A glutamate projects from a helix of ribonuclease VapC1 from Aquifex aeolicus, at a site that also includes hydrophobic side chains and a loop lysine. The binder is an antibody Fv, numbered sequentially along each chain. Every structure here is computed rather than measured, as is every verdict on whether binding rises, falls or holds.

Target: MNSEKVFVDGNVIVDIFDERRVNHKYSVQAIRILLANKFDLLTSSDLITTVYYVLSKIDKKKALSDIKEVVNILEIIPFGKAEVEKAIELMEGDKNFKDLEDTLQYVLAKKEGCKLILSNDKSFYSPDIEVLTTEEFCERWNTL

Starting design: VH: QITLKESGPTLVKPTQTLTLTCTVSGFSLTSYAIHWIRQPPGKALEWLGVIILVEIQIYNAAFMSRLTITKDNSKNQVVLTMNNMDPVDTATYYCARTTYYRPESFYWGQGTLVTVSS VL: DIQMTQSPSSLSASVGDRVTITCKASQDIYKGVAWYQQKPGKAPKLLIYDASNLQTGVPDRFSGSGYGTDFTFTISSLQPEDIATYFCQQVKIYPLTFGQGTKLEIK

Co-folded model of the target and the binder:
């Protein structure tokens, strides 16, 4: 079976571990569907530290345990100067790229050949890789 | 030493709810997925489901209407709950661990026989 | 669901014989097969993972091969302690599934 790659944005990861968040149930269901269908799930190394920061404001010890769990189901994409420079270049050349963090995530998803970006940031721009919210993803699969 | 041990009742009456606890040692539940598998006497193994994260479970569709798997990472425990037991559910129940990302094989507990009869 | 069709269902052989058991997957699972030995009243014991990799501590008379849909498990020289039921398992597609087993007996 050919494994398709899905980039998971940090807001989806935070959703999984914080039941107070509006998208918690959809994000849990989306990840369940992806794991059940053996998709390769990826995220960036900078998003992991951002997720830890957000979760640690609730419970610092639990936040580390949550990160330990999530890194076992997600491939962590490293990045450096080349990826940062590409993101800057895209923002300078295409006005639709409005946010450097989102643009870097797009660069990493593209580099790894991801078929889908899963993000609850409705302003996330991608010219070619499909972007779905977790609710949109769940509705598409008709598994709710 | 890596161990998984199933505990709970060995006799359950029809319609009752079965609760089994898998207690693990020698590894962290945050690093591994825990599966439940059963084997009816003299029959093939049947995969019931897996818990990957605290709120992420995948169930065999044949059982999902009456099956719940939960875990507590701090207690090293995974709990199987199966509603509306029937004599056909008589089996040895195992918990087993795998890596989360791409399971290659199971590391098994010793199993516990559960008999469902009047 | 992927069906794992295991054959034969039972097998009688003499000590020293070469024993071969097969599993066929209903769709492509690459190398995603494990082989287990199960003695009465015991949990399955892993012998072979990823189709052909010998688990640590398992005698080298046990081997596995295959890719895709057709998988083979071999005991090169049967020993008295090898009396057991042997199972294949696919580990690539949920729900995870097992072969029906092969009961191995000594003549």
């Amino acid at each position: 079976m050919n494994s398709e790659k899905v980039f998971v944005d940090g807001n989806v990861i935070v959703d999984i571990f914080d039941e107070r968040r509006v998208n918690h149930k959809y994000s849990v269901q989306a990840i369940r569907i992806l794991l059940a269908n053996k998709f390769d799930l990826l995220t960036s190394s900078d998003l992991i530290t951002t997720v830890y920061y957000v979760l640690s404001k609730i419970d610092k010890k639990k936040a580390l345990s949550d990160i330990k769990e999530v890194v076992n189901i997600l491939e962590i994409i490293p990045f450096g100067k080349a990826e940062v420079e590409k993101a800057i270049e895209l923002m300078e050349g295409d006005k639709n790229f409005k946010d450097l963090e989102d643009t870097l995530q797009y660069v990493l998803a593209k580099k790894e050949g991801c078929k889908l970006i899963l993000s609850n940031d409705k302003s996330f721009y991608s010219p070619d890789i499909e972007v779905l919210t977790t609710e949109e993803f769940c509705e598409r699969w008709n598994t709710l | 030493q890596i161990t998984l041990k199933e505990s709970g009742p060995t006799l359950v009456k029809p319609t009752q709810t079965l609760t089994l606890t898998c207690t693990v040692s020698g590894f962290s539940l945050t690093s591994y997925a825990i599966h439940w598998i059963r084997q009816p006497p003299g029959k093939a193994l049947e995969w019931l489901g897996v818990i990957i994260l605290v709120e992420i479970q995948i169930y065999n569709a044949a059982f999902m209407s009456r099956l719940t798997i939960t875990k507590d990472n701090s207690k090293n425990q995974v709990v199987l709950t199966m509603n509306n037991m029937d004599p056909v559910d008589t089996a040895t129940y195992y918990c087993a661990r795998t890596t989360y990302y791409r399971p290659e094989s199971f590391y098994w507990g010793q199993g516990t026989l559960v008999t469902v009869s009047s | 669901d992927i069906q794992m069709t295991q054959s034969p269902s039972s097998l009688s052989a003499s000590v020293g014989d070469r024993v071969t058991i097969t599993c066929k997957a209903s769709q492509d699972i690459y190398k995603g097969v494990a082989w287990y030995q199960q003695k009465p009243g015991k949990a399955p014991k892993l012998l072979i993972y990823d189709a052909s990799n010998l688990q640590t501590g398992v005698p080298d008379r046990f081997s596995g091969s295959g890719y895709g849909t057709d998988f083979t498990f071999t005991i090169s020289s049967l020993q008295p302690e090898d009396i057991a039921t042997y199972f294949c398992q696919q580990v690539k597609i949920y729900p995870l599934t097992f072969g029906q087993g092969t009961k191995l007996e000594i003549k």

Which binds more tightly, the starting design or a variant with heavy-chain T30->H, I56->W and I58->W? The starting design, by a wide predicted margin, so it remains the working design. Its T30 rests against target K68 and E69, I56 against target V28, I31 and R32, and I58 against target L35 and A36. The variant cannot be placed reliably; the tryptophans may be too bulky.

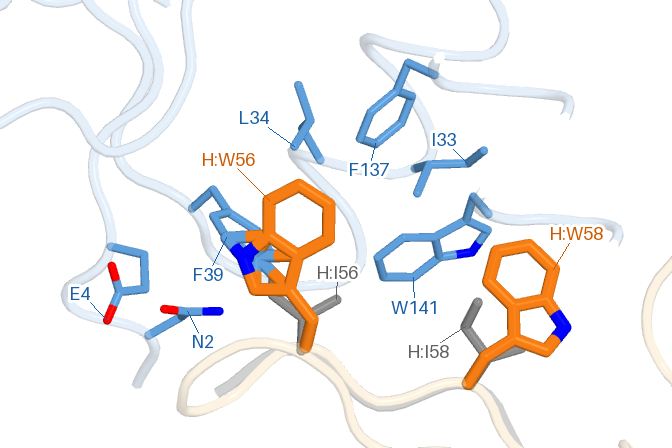
Heavy-chain I56->W and I58->W, with the old binder overlaid on the new pose, old side chains gray, new ones orange and target I33, L34 and F39 blue. These views use one predicted model apiece and draw its polar contacts as dashes; a bond that most other predictions lack is treated as absent in the text.

How does a variant with heavy-chain R102->Y and light-chain Y30->V and Y94->Q bind? Far more weakly, the prediction says, and it is dropped. R102 has no stable contact to lose, but Y30 lies against target M1 and Y94 against target A36 and K38. Losing those rings may matter, though the new pose is uncertain.

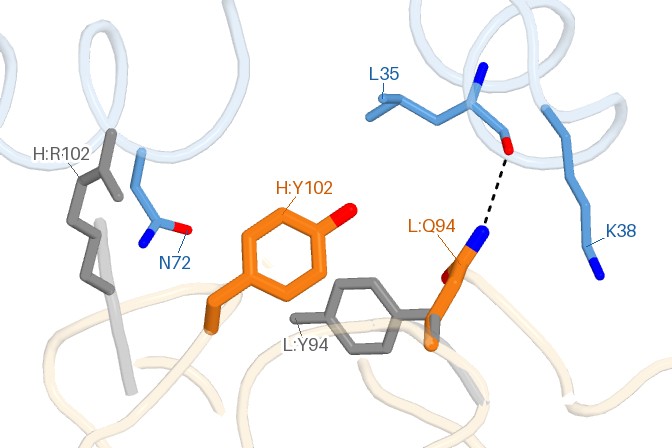
Light-chain Y94->Q and heavy-chain R102->Y with target L35, K38 and N72, the old binder overlaid on the new pose.

Are heavy-chain Q57->Y and I58->E with light-chain K92->Y an improvement or a liability? A large predicted liability, so they are discarded. Q57 and K92 originally make backbone hydrogen bonds to target R32 and K38. No trustworthy pose emerges, but glutamate plausibly suits the target's nonpolar L35 and A36 less than isoleucine does.

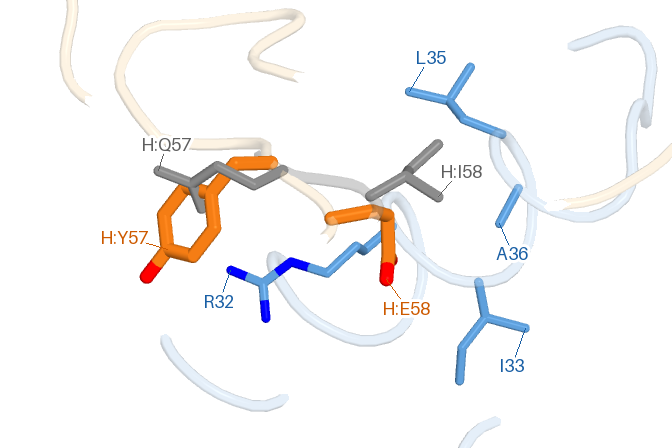
Heavy-chain I58->E and Q57->Y with target R32, L35 and A36.

Tighter or looser after heavy-chain Y100->H and light-chain G32->E and K92->R? Tighter, as modelled, and all three enter the working design. Where glycine made no lasting contact, E32 forms a salt bridge with target K38. That may outweigh the loss of Y100's packing against target I73 and K92's backbone bond to target K38, although no mutation is tested alone.

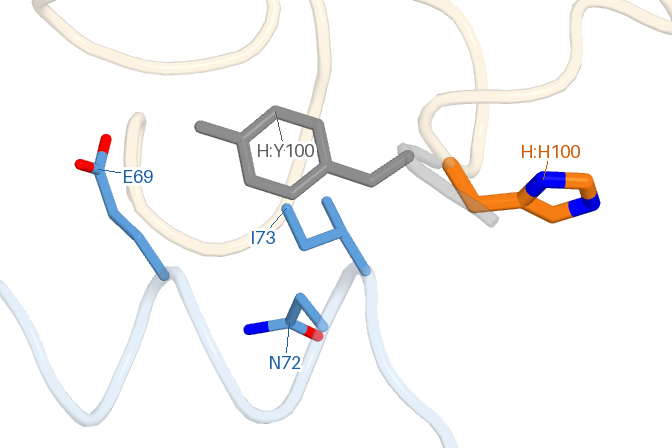
Heavy-chain Y100->H with target E69, N72 and I73.

Do heavy-chain T30->H and R102->D with light-chain E32->L favour binding or disfavour it? They are predicted to disfavour it and are not kept. H30 gains a hydrogen bond to the target's S65 backbone, but the salt bridges from R102 to target D40 and from E32 to target K38 vanish, which may be the greater cost.

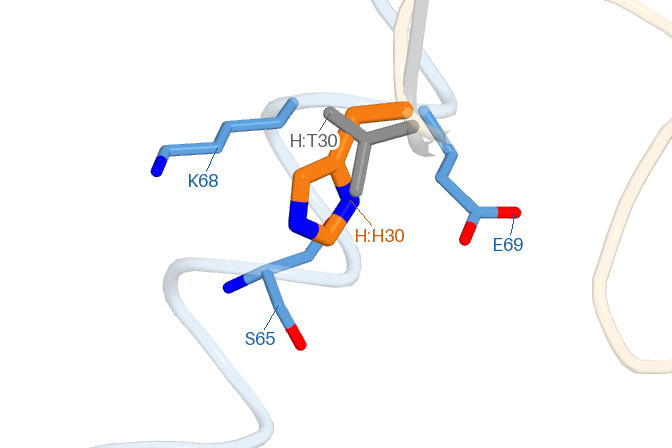
Heavy-chain T30->H with target S65, K68 and E69.

Gain, loss or neutral for heavy-chain L53->N, E55->R and R102->E? A computed loss, so the working design stands. N53 gives up leucine's contact with target I73, and E102 loses arginine's pairing with target D40. R55 reaches the target's I16 backbone but sits near the like charge of target K62. Salt bridges to target E69 and K38 also disappear.

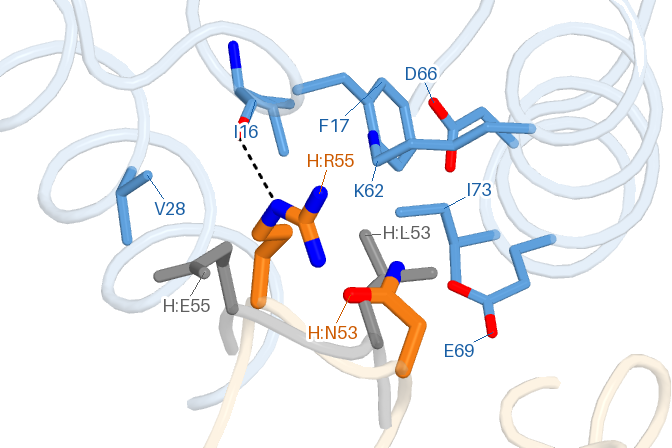
Heavy-chain E55->R and L53->N with target I16, K62, E69 and I73.

Which binds more tightly, the working design or a variant with heavy-chain Y101->K and light-chain V91->T and R92->K? The variant, by prediction, and it becomes the working design. The restored K92 regains its backbone bond to target K38, while T91 keeps valine's. K101 only grazes target I73 and E75, whereas tyrosine packed against target L35 and I73, so the contacts explain the gain only partly.

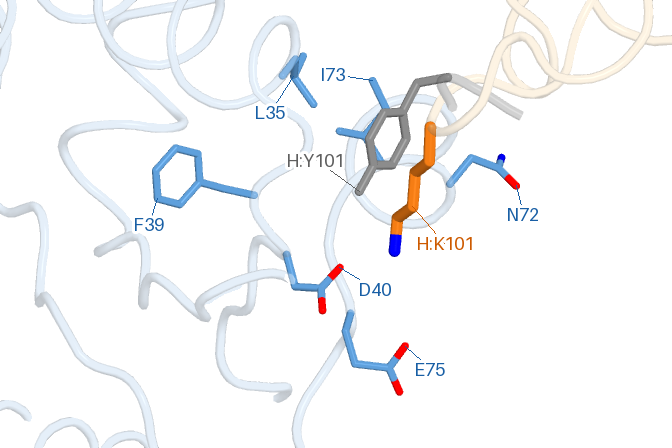
Heavy-chain Y101->K with target L35, I73 and E75.

How does binding change with heavy-chain Q57->K and K101->R and light-chain K92->R? It is expected to weaken, and the step is set aside. R101 gains a salt bridge to target D40, and R92 retains the backbone bond to target K38. However, K57 loses glutamine's backbone bond to target R32, a possible cause.

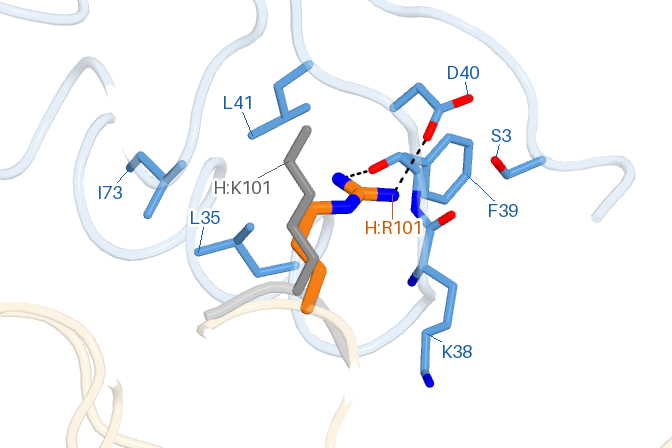
Heavy-chain K101->R with target K38, F39 and D40.

Do heavy-chain T30->Y, I58->V and P103->Y help or hurt? Neither, by computation, so none is kept. Y30 adds a hydrogen bond to target S65, Y103 bonds to the backbone of target L35 and A36, and position 58 shifts from target A36 to R32. Light-chain K92 loses its backbone bond, perhaps offsetting the additions.

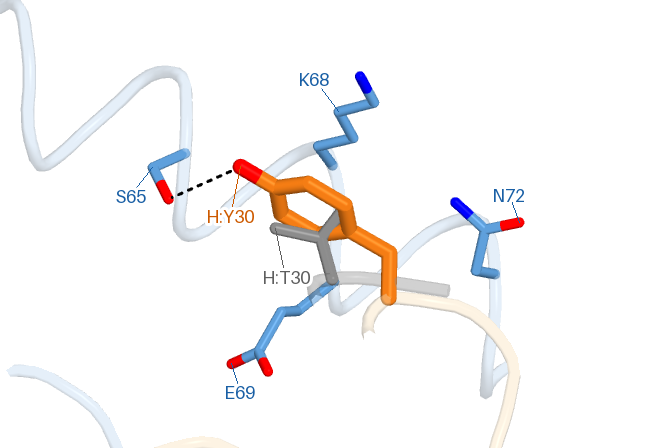
Heavy-chain T30->Y with target S65, K68, E69 and N72.

Tighter or looser after heavy-chain S28->W, K101->H and P103->D? Neither, really, in the prediction, and the working design stays. W28, like serine, finds no stable partner, while H101 settles against target L35 and K38. D103 forms a salt bridge with target K38 as light-chain E32 loses its own, suggesting a simple exchange of partners.

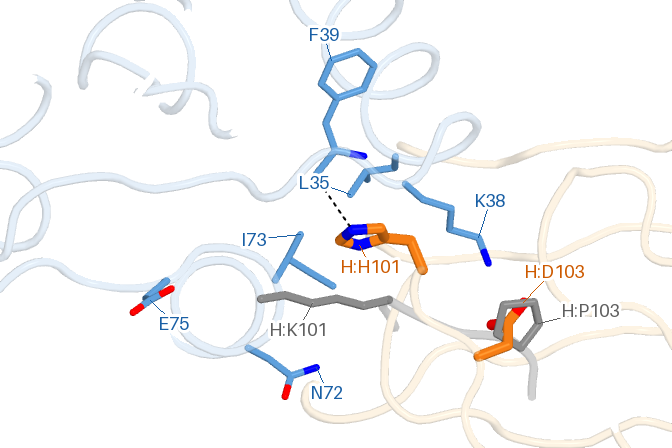
Heavy-chain K101->H and P103->D with target L35, K38 and F39.

Do heavy-chain K101->Y and P103->S favour binding or disfavour it? Neither, it seems from the model, and both are left behind. Y101 leans on target N72, while S103 loses proline's faint touch on target K38. Elsewhere, heavy-chain E55 gains hydrogen bonds and light-chain E32 loses its salt bridge, changes that may cancel.

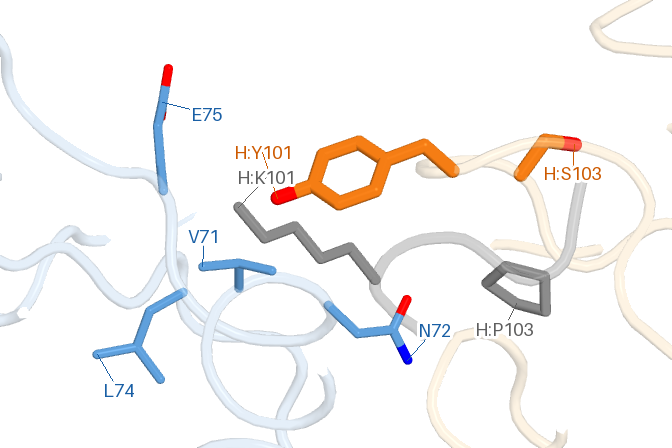
Heavy-chain K101->Y and P103->S with target N72 and E75, the old binder overlaid on the new pose.

Is heavy-chain R102->Q with light-chain Y94->M a gain, a loss or neutral? Neutral, as predicted, and not carried forward. By now R102 has no persistent contact, and glutamine makes none. M94 packs against target A36 as tyrosine did, adding a bond between the backbones with no evident net benefit.

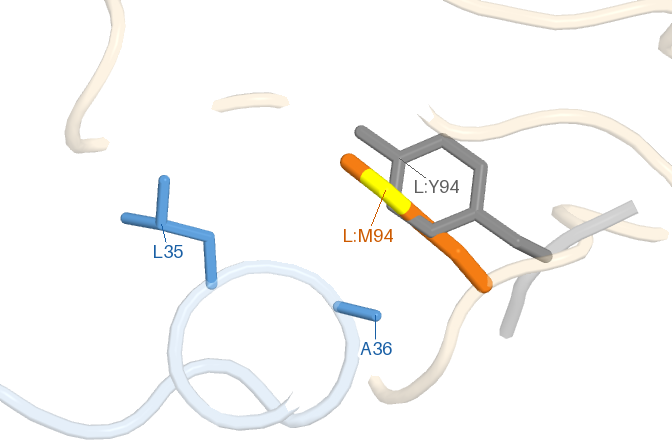
Light-chain Y94->M with target L35 and A36.

Which holds the target more tightly, the working design or a variant with heavy-chain H100->V and light-chain T91->R and K92->Q? They are computed to be equivalent, so nothing changes. V100 still touches target I73, though light-chain E32 loses its salt bridge. R91 and Q92 keep their bonds to target K38, presumably because backbone bonds can survive a change of side chain.

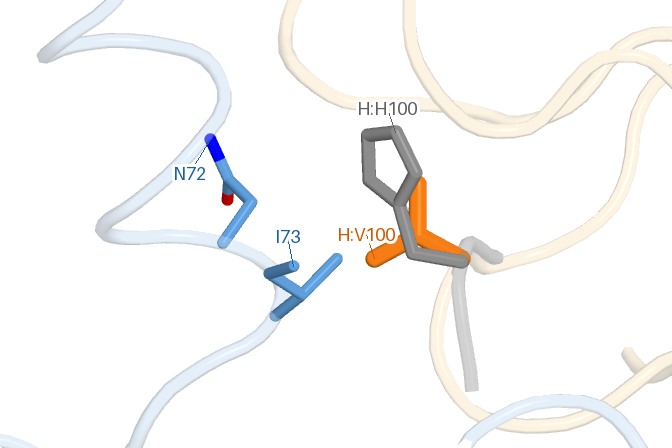
Heavy-chain H100->V with target N72 and I73.

How does a variant with heavy-chain V54->T and E55->N bind? More tightly, the model predicts, and both mutations join the working design. T54 keeps valine's backbone bond to target E69 and adds another hydrogen bond, as its hydroxyl allows. E55 only brushed the target, whereas N55, whose amide can donate hydrogen bonds, engages the target's I16 backbone. Either mutation or both may be responsible.

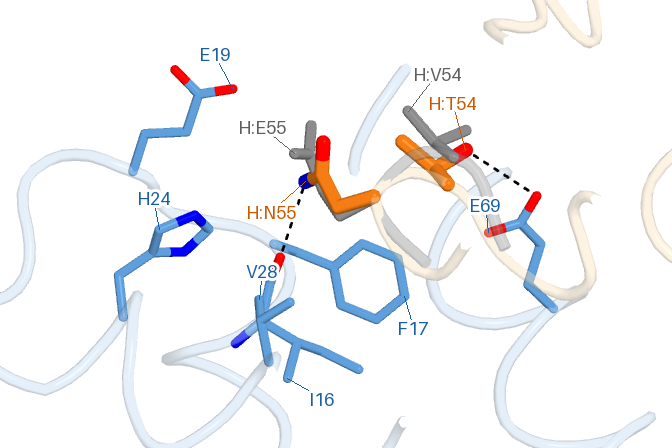
Heavy-chain E55->N and V54->T with target I16, H24 and E69.

Are heavy-chain L53->S and T99->Q with light-chain Y30->N an improvement or a liability? A predicted liability, so they are dropped. S53 hydrogen-bonds to target E69 but gives up leucine's packing against target E69 and I73. The other two positions have no regular contact before or after, making that lost packing the likeliest cause.

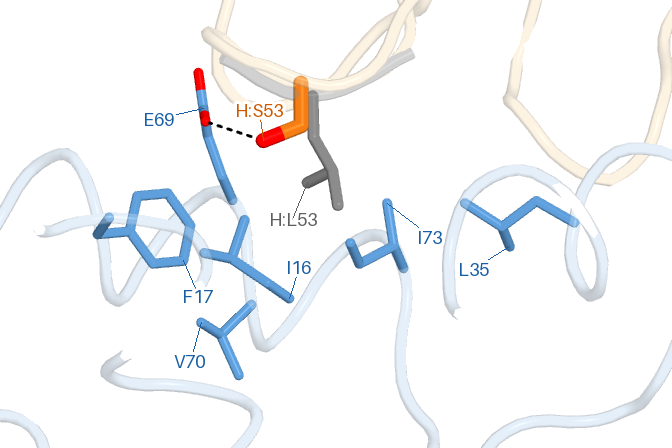
Heavy-chain L53->S with target E69 and I73.

The best design overall carries heavy-chain V54->T, E55->N, Y100->H and Y101->K with light-chain G32->E and V91->T. It is predicted to bind far better than the start, with a confidently modelled interface.

Final design: VH: QITLKESGPTLVKPTQTLTLTCTVSGFSLTSYAIHWIRQPPGKALEWLGVIILTNIQIYNAAFMSRLTITKDNSKNQVVLTMNNMDPVDTATYYCARTTHKRPESFYWGQGTLVTVSS VL: DIQMTQSPSSLSASVGDRVTITCKASQDIYKEVAWYQQKPGKAPKLLIYDASNLQTGVPDRFSGSGYGTDFTFTISSLQPEDIATYFCQQTKIYPLTFGQGTKLEIK

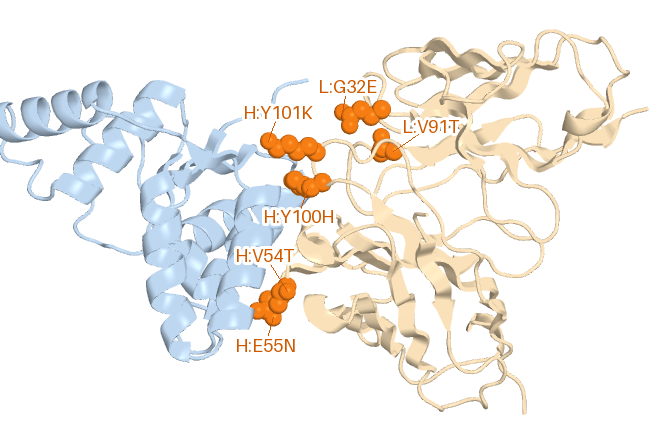
The final complex, with the target pale blue, the binder pale orange and side chains that differ from the start as orange spheres.

Against this target, the predictions favour hydrophobic packing edged with polar partners. Aliphatic heavy-chain I52, L53, I56 and I58 cover target V28, I31, L35, A36 and I73. Target E69 takes hydrogen bonds from heavy-chain T54 and N73 and a positive charge from heavy-chain K71. Neutral amides suit heavy-chain 55 and 57, which bond to target I16 and R32. Target K38 is held by backbone bonds from light-chain 91 and 92, where several side chains serve, and by an acid at light-chain 32, although some variants lose that bridge at no net predicted cost.

Because the mutations come in groups, the cautions are inferences. The predictions disfavour small polar residues at heavy-chain 53, tryptophans at heavy-chain 56 and 58, an acid at heavy-chain 58 or 102, and removing the light-chain tyrosines at 30 and 94 together.